Target: CopC domain-containing protein (Pseudomonadota), MTIIARTIVAAAAIGLGLSSTAFAHAHLKTTVPAAESTVSTSPAELDLGFSEGLDVAFSRAALKGADGKLVETGKAALKAGDGRTLVVPLMAPLQPGYYTVDWQALSTDGHKTTGSYGFTFKP

Starting nanobody: QVQLVESGGGLVQPGGSLRLSCAASRSIPKDTIMGWYRQAPGKERESVASHRYGFFDWYADSVKGRFTISRDNAKNTVYLQMNSLKPEDTAVYYCTTLRPDETTLSWGQGTQVTVSS

Co-folded model of the target and the binder:
Amino acid sequence: MTIIARTIVAAAAIGLGLSSTAFAHAHLKTTVPAAESTVSTSPAELDLGFSEGLDVAFSRAALKGADGKLVETGKAALKAGDGRTLVVPLMAPLQPGYYTVDWQALSTDGHKTTGSYGFTFKP
Amino acid sequence: QVQLVESGGGLVQPGGSLRLSCAASRSIPKDTIMGWYRQAPGKERESVASHRYGFFDWYADSVKGRFTISRDNAKNTVYLQMNSLKPEDTAVYYCTTLRPDETTLSWGQGTQVTVSS
Repeated sequence: MTIIARTIVAAAAIGLGLSSTAFAHAHLKTTVPAAESTVSTSPAELDLGFSEGLDVAFSRAALKGADGKLVETGKAALKAGDGRTLVVPLMAPLQPGYYTVDWQALSTDGHKTTGSYGFTFKP
Repeated sequence: QVQLVESGGGLVQPGGSLRLSCAASRSIPKDTIMGWYRQAPGKERESVASHRYGFFDWYADSVKGRFTISRDNAKNTVYLQMNSLKPEDTAVYYCTTLRPDETTLSWGQGTQVTVSS
């Protein structure tokens, strides 16, 4: 078990005395492939695990190759029995290279967050 | 705040079709996510379909192949074409949008769809 502390820096608002406790935002906690990793097997899907339950109709992940072009993916879904994990199937094996995943998550309490991470496929 | 007004609901027999419309009170940016939810009596609200420019449309498995979401930017309107309606599609249908600069959904007031013989 590894603690990956650098995927999202959600800075708590400090110092103004106003309460900014309002937002239960979905924060990206885990990914498969792991963010900023190199994998030797082409993944069959992207798994994005969040801190909060998601509304799948407004949550997405887009996969881009190093040239910035979208890689076609299947329909995003929530993992069975786990409303916090967004699953995006890949429709074909990837070519070796660097990939960027741009994501948007809408938590079930109606708050949107966005972010990005990368991984490398090198067989 | 954008106001969303649904229309096109009603009573229809099983196998019939309805087209829901959702008119927005203001221009909707091209990259707004637009969606439809429904809530049947005694059930939790569920997402039905969503549309986002540049991405594939999303559909719940229960409606895939029967429902089609679409958007007319010139009219600030999103549609839900519902074909092959079943009694289990009976619900209040809500239009929703999420603009690029917003962090919460905008909701319409809903329109009733009743599928009954």

The structures described here are models, and every reported effect on binding rests on a computed interface score, not on an experiment.

## L105Y

Residues are numbered sequentially along each chain. The first mutant carries the substitution L105Y in CDR3 of the nanobody. In the reference, which is the starting design, L105 packs against F58 and L106 of the target, a small hydrophobic patch.

The mutant is a poorer predicted binder, and the reference is unchanged. The model does not place the mutant reliably, so the contacts of Y105 cannot be read. Tyrosine is bulkier than leucine, and the patch probably has little room for the extra size.

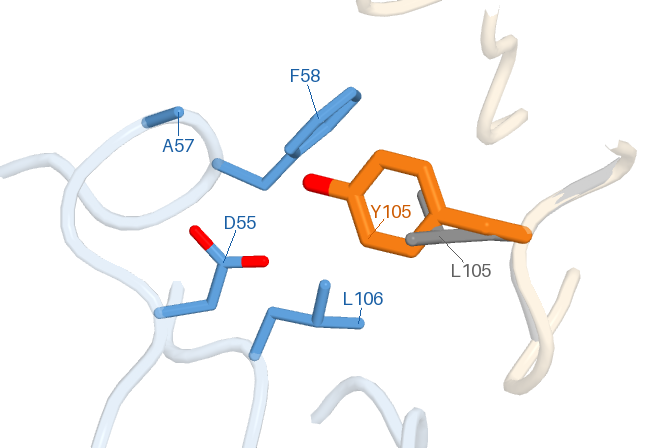
L105Y modelled onto the earlier design's pose, with the old leucine in gray, the new tyrosine in orange and target residues D55, A57, F58 and L106 in blue. Throughout, dashed lines are the polar contacts of just the one model drawn; the discussion ignores those that don't recur across predictions.

## L105F

The next mutant changes the same CDR3 position, this time with L105F. The leucine being replaced is again the one resting on target residues F58 and L106. Phenylalanine has a ring like tyrosine's but no hydroxyl group.

This substitution is also disfavored by the calculation, and L105 stays. Once more the model gives no dependable placement for the new side chain. Since the ring fares poorly with or without a hydroxyl, size is a likelier culprit than polarity.

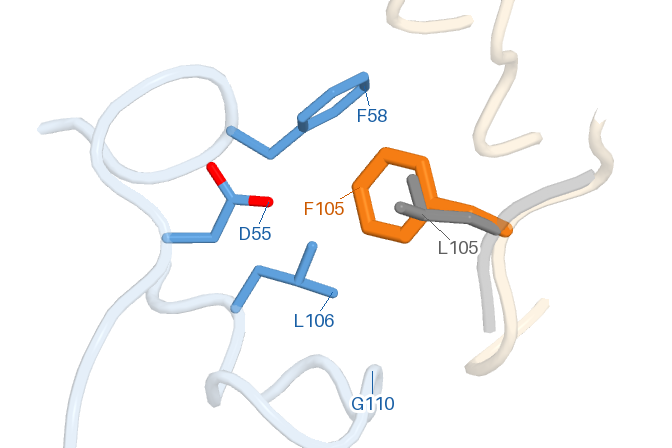
L105F modelled onto the earlier design's pose, shown with target residues D55, F58, L106 and G110.

## G54D

In CDR2, G54 of the nanobody comes only marginally near L70, in a target loop. The substitution G54D puts a negatively charged side chain where there was none.

Predicted affinity rises, and D54 is carried into the reference. The new aspartate itself makes no lasting contact with the target. The changes lie nearby: the binder's F56 now packs on G74 and K75 instead of E72, while W58 loses its packing on K75 and Y59 its backbone hydrogen bond to K75. These mixed shifts do not clearly explain the gain.

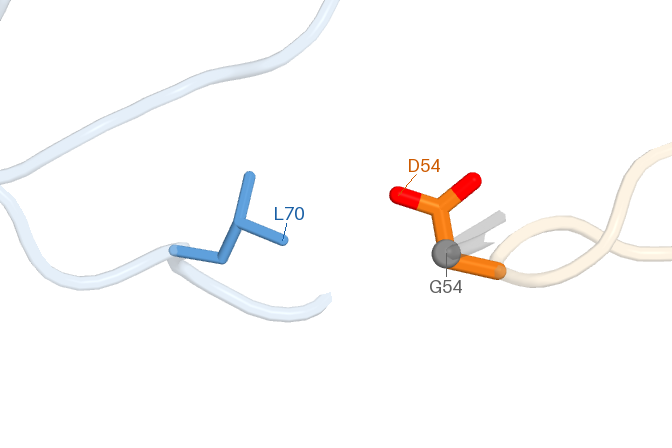
G54D in CDR2, with target residue L70.

## F55W

F55 sits next to the new aspartate in CDR2 and packs on R60, a strand residue of the target. The substitution F55W enlarges the aromatic side chain.

The mutant is a poorer predicted binder, so F55 is retained. W55 still packs on R60 and adds Q104, but contacts are lost around it: R52 no longer packs on R60, and F56 no longer packs on G74 or K75. The larger ring may gain its own contact at the expense of its neighbours.

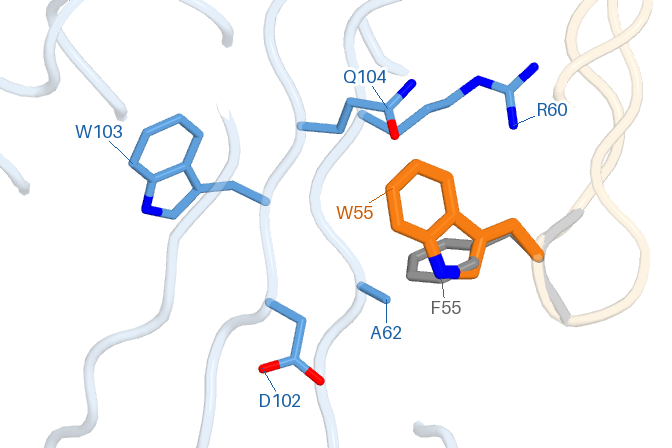
F55W, with the old binder laid onto the new pose, and target residues R60, A62, D102, W103 and Q104.

## I33L

I33, in CDR1, packs on the target's F58. The substitution I33L keeps the side chain hydrophobic and of the same size, and changes only where it branches.

It is expected to hurt binding, and the reference keeps I33. L33 still packs on F58, so the direct contact survives. What disappears is the packing of F56 in CDR2 on target residues G74 and K75. The position may be sensitive to side-chain shape, though the contacts do not show how a change in CDR1 would reach that loop.

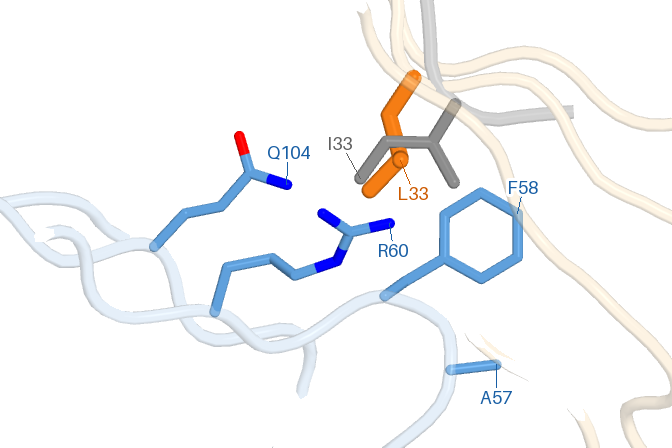
I33L in CDR1, with target residues A57, F58, R60 and Q104.

## E102N

E102 lies in CDR3, where its backbone hydrogen-bonds to K112 on a target strand. The substitution E102N replaces a negatively charged side chain with a neutral, shorter one.

Predicted affinity falls sharply, and E102 stays in place. The mutant has no trustworthy modelled placement, so there are no new contacts to compare. The lost negative charge, close to a target lysine, may contribute, but the reference shows no side-chain contact from E102 that would confirm it.

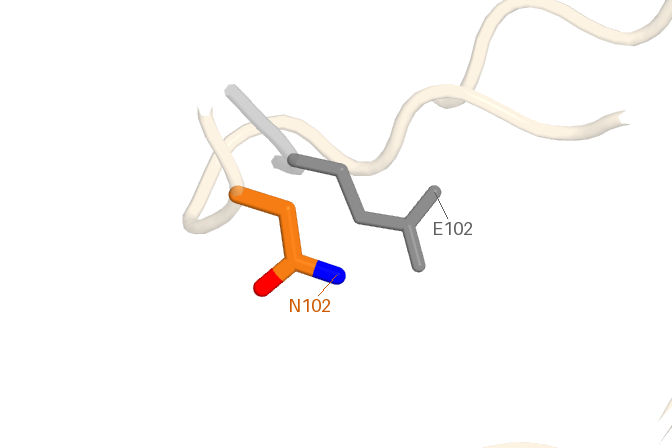
E102N in CDR3, where no target residue is close enough to be drawn.

## F56H

In the reference, F56 of CDR2 packs on G74 and K75 in a target loop. The substitution F56H exchanges a purely hydrophobic ring for a smaller, polar one.

The mutant is a much better predicted binder, and H56 joins D54 in the reference. H56 keeps the packing on G74 and K75, and its side chain adds a hydrogen bond to the backbone of T73. Nearby, the binder's R52 leaves R60, which carries the same charge, and its side chain now bonds to the backbones of V56 and S59. A polar ring that can both pack and hydrogen-bond probably suits this loop better than phenylalanine.

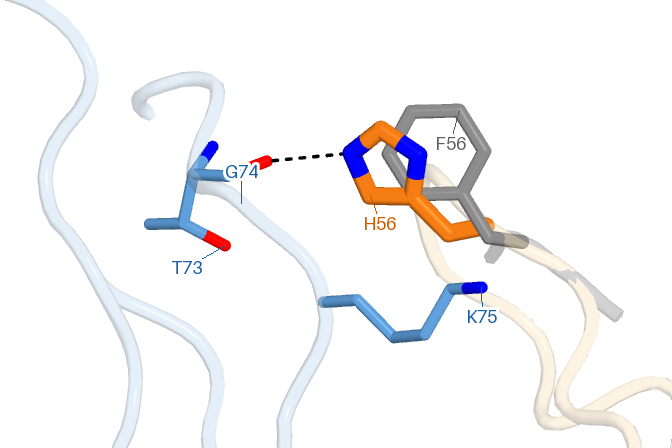
F56H in CDR2, with target residues T73, G74 and K75.

## D57E

D57, the next CDR2 residue, only just reaches the target's K75. The substitution D57E preserves the negative charge on a longer side chain.

The calculation sees essentially no difference, and the reference keeps D57. E57 does form a salt bridge with K75. Against that, the backbone hydrogen bonds from R52 and Y53 to R60 are lost, as is the packing of F55 on V71. The gain in charge pairing may simply be offset by these losses.

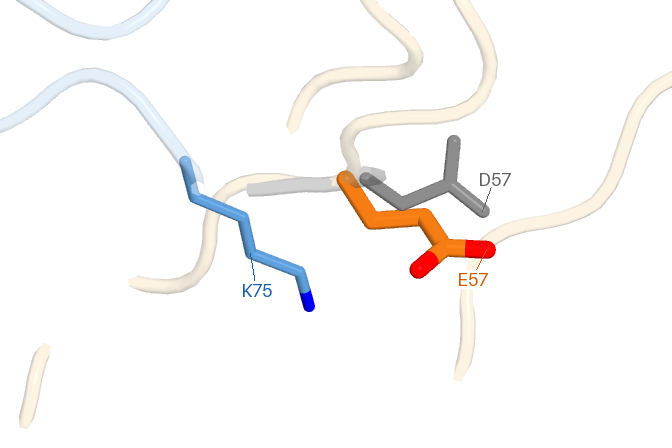
D57E in CDR2, with target residue K75.

## P100S

P100 in CDR3 hydrogen-bonds through its backbone to the target's K112. The substitution P100S removes the rigid proline ring and introduces a small polar side chain.

This mutant is a poorer predicted binder, and P100 remains. The backbone bond to K112 is still there, so its loss cannot be the reason. In CDR2, F55 gains packing on R60 and A62, while R52 loses contacts with A57, R60 and A76. A more flexible CDR3 could be part of the cost, but the contacts do not settle it.

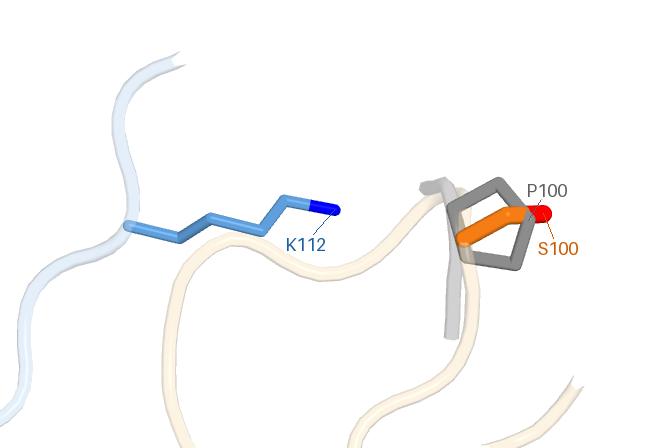
P100S in CDR3, with target residue K112.

## W58Y

W58, near the end of CDR2, packs on V56 and A57 in a target loop. The substitution W58Y swaps one large aromatic side chain for a somewhat smaller one.

Predicted affinity stays about level, and W58 is kept. Y58 packs on the same two residues, V56 and A57. Either aromatic ring seems able to cover this small hydrophobic surface.

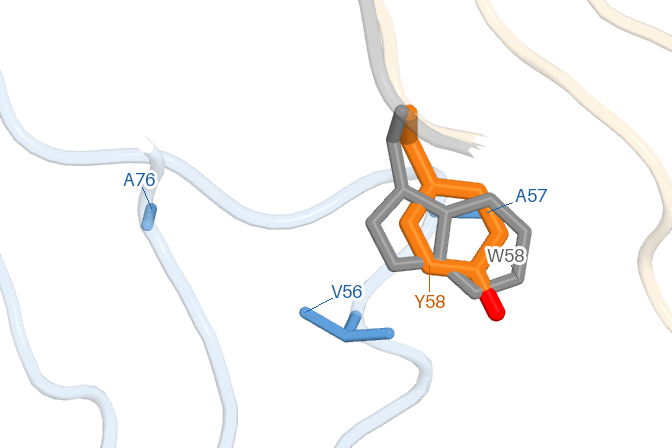
W58Y in CDR2, with target residues V56, A57 and A76.

## T96Y

T96 stands at the start of CDR3 and makes only slight contact with the target's F58. The substitution T96Y replaces a small side chain with a large aromatic one.

The mutant is a far poorer predicted binder, and T96 stays. The model cannot position it with any assurance, so no contacts can be assigned to Y96. The likeliest reason is bulk, in a place where the reference has a small residue.

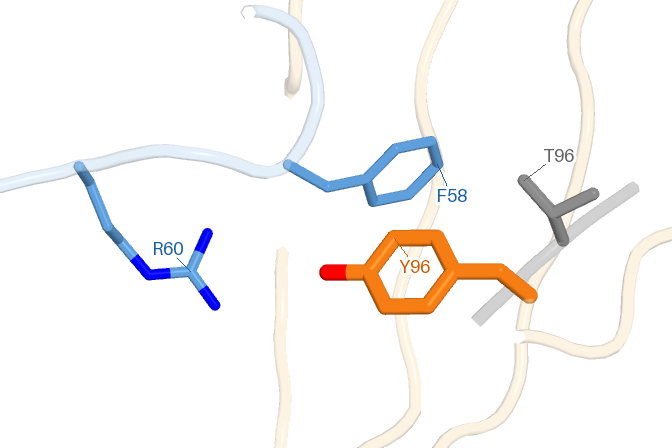
T96Y in CDR3, with target residues F58 and R60.

## R52Q

R52 is a busy CDR2 residue. Its side chain hydrogen-bonds to the backbones of V56, S59 and A76 and packs on A57 and A76, while its own backbone bonds to R60. The substitution R52Q removes the positive charge but keeps a polar side chain.

It is expected to help, and Q52 enters the reference alongside D54 and H56. Although several of the arginine's contacts vanish, Q52 hydrogen-bonds to R60, S50 does the same, and F55 now packs on R60 and A62. A neutral partner is probably easier to place beside the target's arginine than a second positive charge.

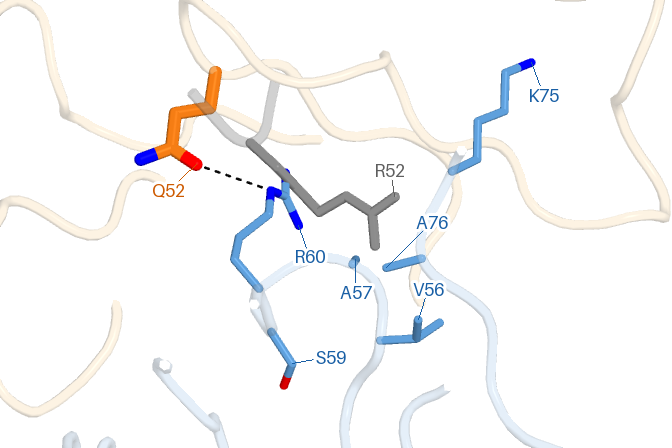
R52Q in CDR2, with target residues V56, A57, S59, R60, K75 and A76.

## T103V

T103, in CDR3, pairs with the target's K112 through a hydrogen bond between the two backbones. The substitution T103V trades a polar side chain for a hydrophobic one of similar size.

The effect is predicted to be negligible, and T103 is kept. V103 makes the same backbone bond to K112. Because the side chain takes no part in that bond, its chemistry probably matters little here.

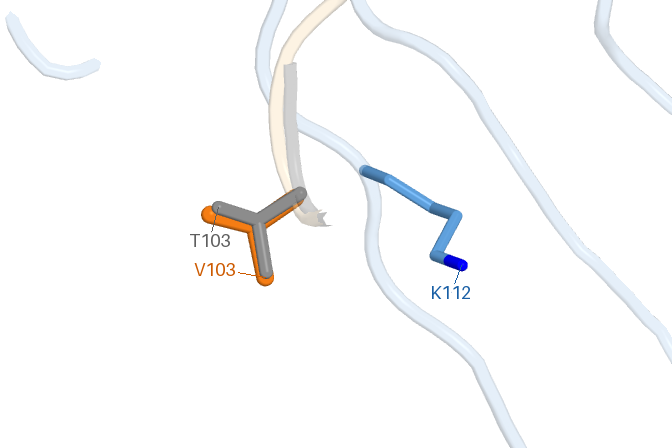
T103V in CDR3, with target residue K112.

## H56E

This mutant returns to CDR2 with H56E. In the reference, the side chain of H56 hydrogen-bonds to the backbone of T73 and packs on G74 and K75. Glutamate would bring a negative charge close to the target's lysine.

The substitution is disfavored by the calculation, and H56 is retained. E56 still packs on K75, but the model shows no salt bridge there, and the contacts with T73 and G74 are gone. F55 also loses its packing on A62. Opposite charge alone seems not to make up for the lost hydrogen bond and packing.

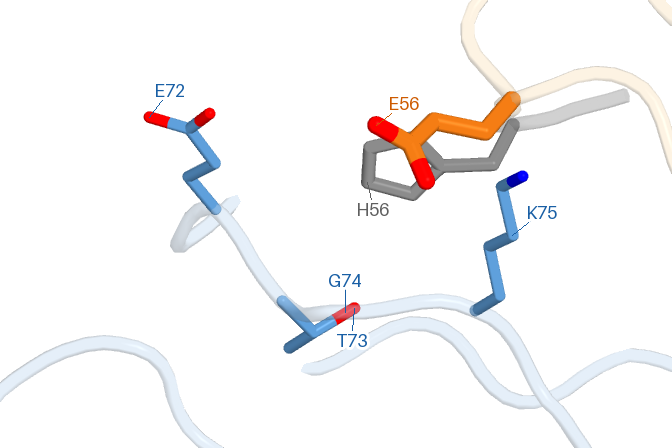
H56E in CDR2, with target residues E72, T73, G74 and K75.

## T103Q

At position 103, whose backbone bonds to that of K112, the substitution T103Q installs a longer, polar side chain.

Predicted affinity is nearly unchanged, and the reference keeps T103. The backbone bond persists in Q103, while the neighbouring T104 stops packing on the target's H111. As with valine, the result fits a position that works mainly through its backbone.

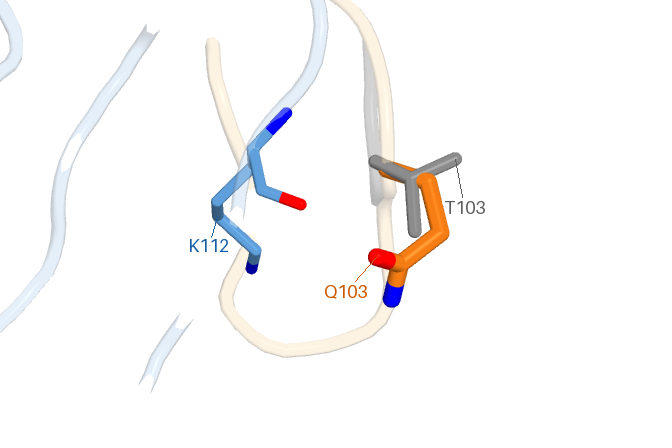
T103Q in CDR3, with target residue K112.

## F55L

F55 now packs on both R60 and A62 of the target. The substitution F55L keeps the side chain hydrophobic but makes it smaller and removes the aromatic ring.

The mutant is a poorer predicted binder, so F55 stays. L55 holds on to R60 but loses A62, and the gain of packing between Q52 and R60 does not compensate. Leucine is probably too small to cover both residues.

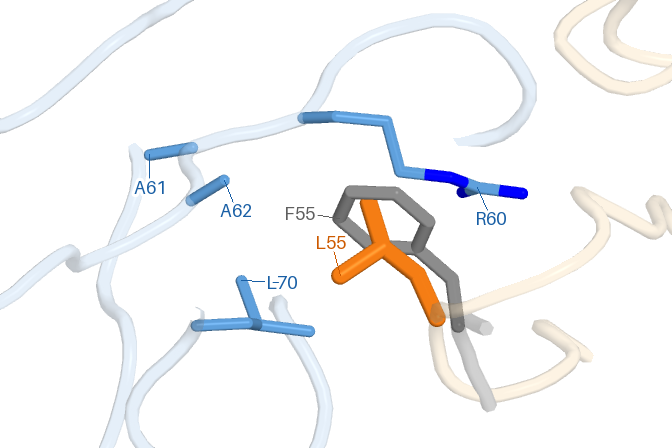
F55L in CDR2, with target residues R60, A61, A62 and L70.

## T103W

The substitution T103W tests a much larger side chain at the CDR3 position that is joined to K112, backbone to backbone.

The calculation again finds no meaningful change, and T103 remains. W103 keeps the backbone bond and also packs on K112. That extra packing brings no predicted benefit, and the contacts do not say why.

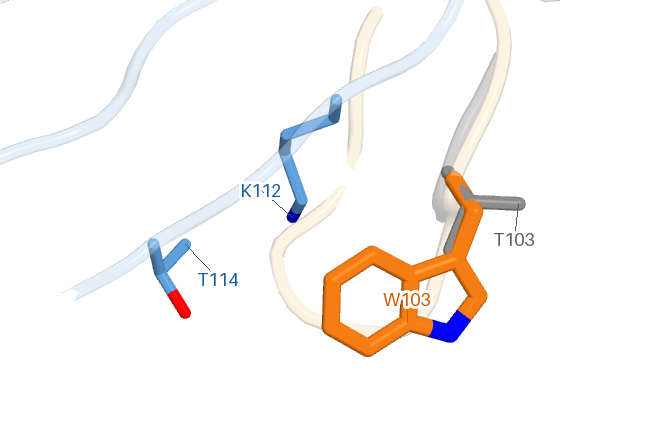
T103W in CDR3, with target residues K112 and T114.

## L98F

L98, in CDR3, packs on the target's F58 and K112. The substitution L98F puts an aromatic ring in place of the leucine.

Binding is predicted to weaken, and L98 is kept. F98 actually touches more of the target, packing on L106 as well as F58 and K112, while T104 loses H111. The added contact does not translate into a gain; the bulkier ring may disturb the fit of the loop.

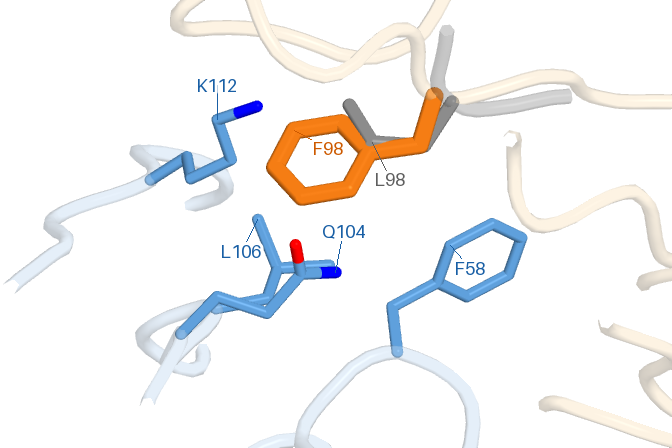
L98F in CDR3, with target residues F58, Q104, L106 and K112.

## H56Y

The last mutant carries H56Y, which replaces the histidine that bonds to the backbone of T73 and packs on G74 and K75. Tyrosine is larger but also combines an aromatic ring with a polar group.

It is predicted to bind about as well as the reference, which keeps H56. Y56 packs on K75 and A76, and its side chain hydrogen-bonds to the backbone of A76. D57 gains a backbone bond to K75, while F55 loses A62. One hydrogen bond to the loop's backbone appears to stand in for the other.

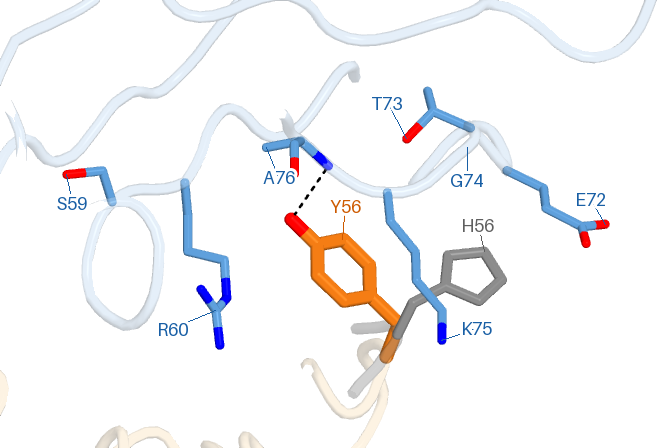
H56Y in CDR2, with target residues S59, R60, E72, T73, G74, K75 and A76.

## Final design

The best design overall carries G54D, F56H and R52Q, and it is a far better predicted binder than the starting nanobody.

Final nanobody: QVQLVESGGGLVQPGGSLRLSCAASRSIPKDTIMGWYRQAPGKERESVASHQYDFHDWYADSVKGRFTISRDNAKNTVYLQMNSLKPEDTAVYYCTTLRPDETTLSWGQGTQVTVSS

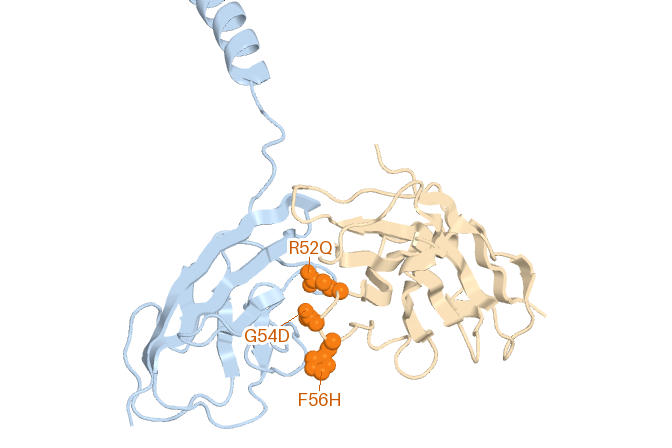
The whole modelled complex, with the target in pale blue, the nanobody in pale orange and the side chains that differ from the start as orange spheres.

## What this target wants from a binder

The predictions favor a compact hydrophobic contact around the target's F58 and L106, formed by I33, L98 and L105. Leucine is preferred over phenylalanine at 98 and 105, and over tyrosine at 105; isoleucine is preferred over leucine at 33. Bulk is best avoided here, and also at T96.

Beside R60 and A62, position 55 favors phenylalanine, with tryptophan and leucine both predicted to be poorer. At 52, a neutral, polar glutamine is favored over arginine near the target's own arginine.

Facing the loop from T73 to A76, position 56 favors a ring that can also hydrogen-bond. Histidine and tyrosine score alike, while phenylalanine and glutamate do worse.

Along K112, the backbone of CDR3 does much of the work. Position 103 accepts valine, glutamine or tryptophan with little predicted change, whereas E102 and P100 are best left alone, each on the evidence of a single substitution. Positions 57 and 58 tolerate the conservative changes tried. Aspartate at 54 is favored, for reasons its contacts leave open.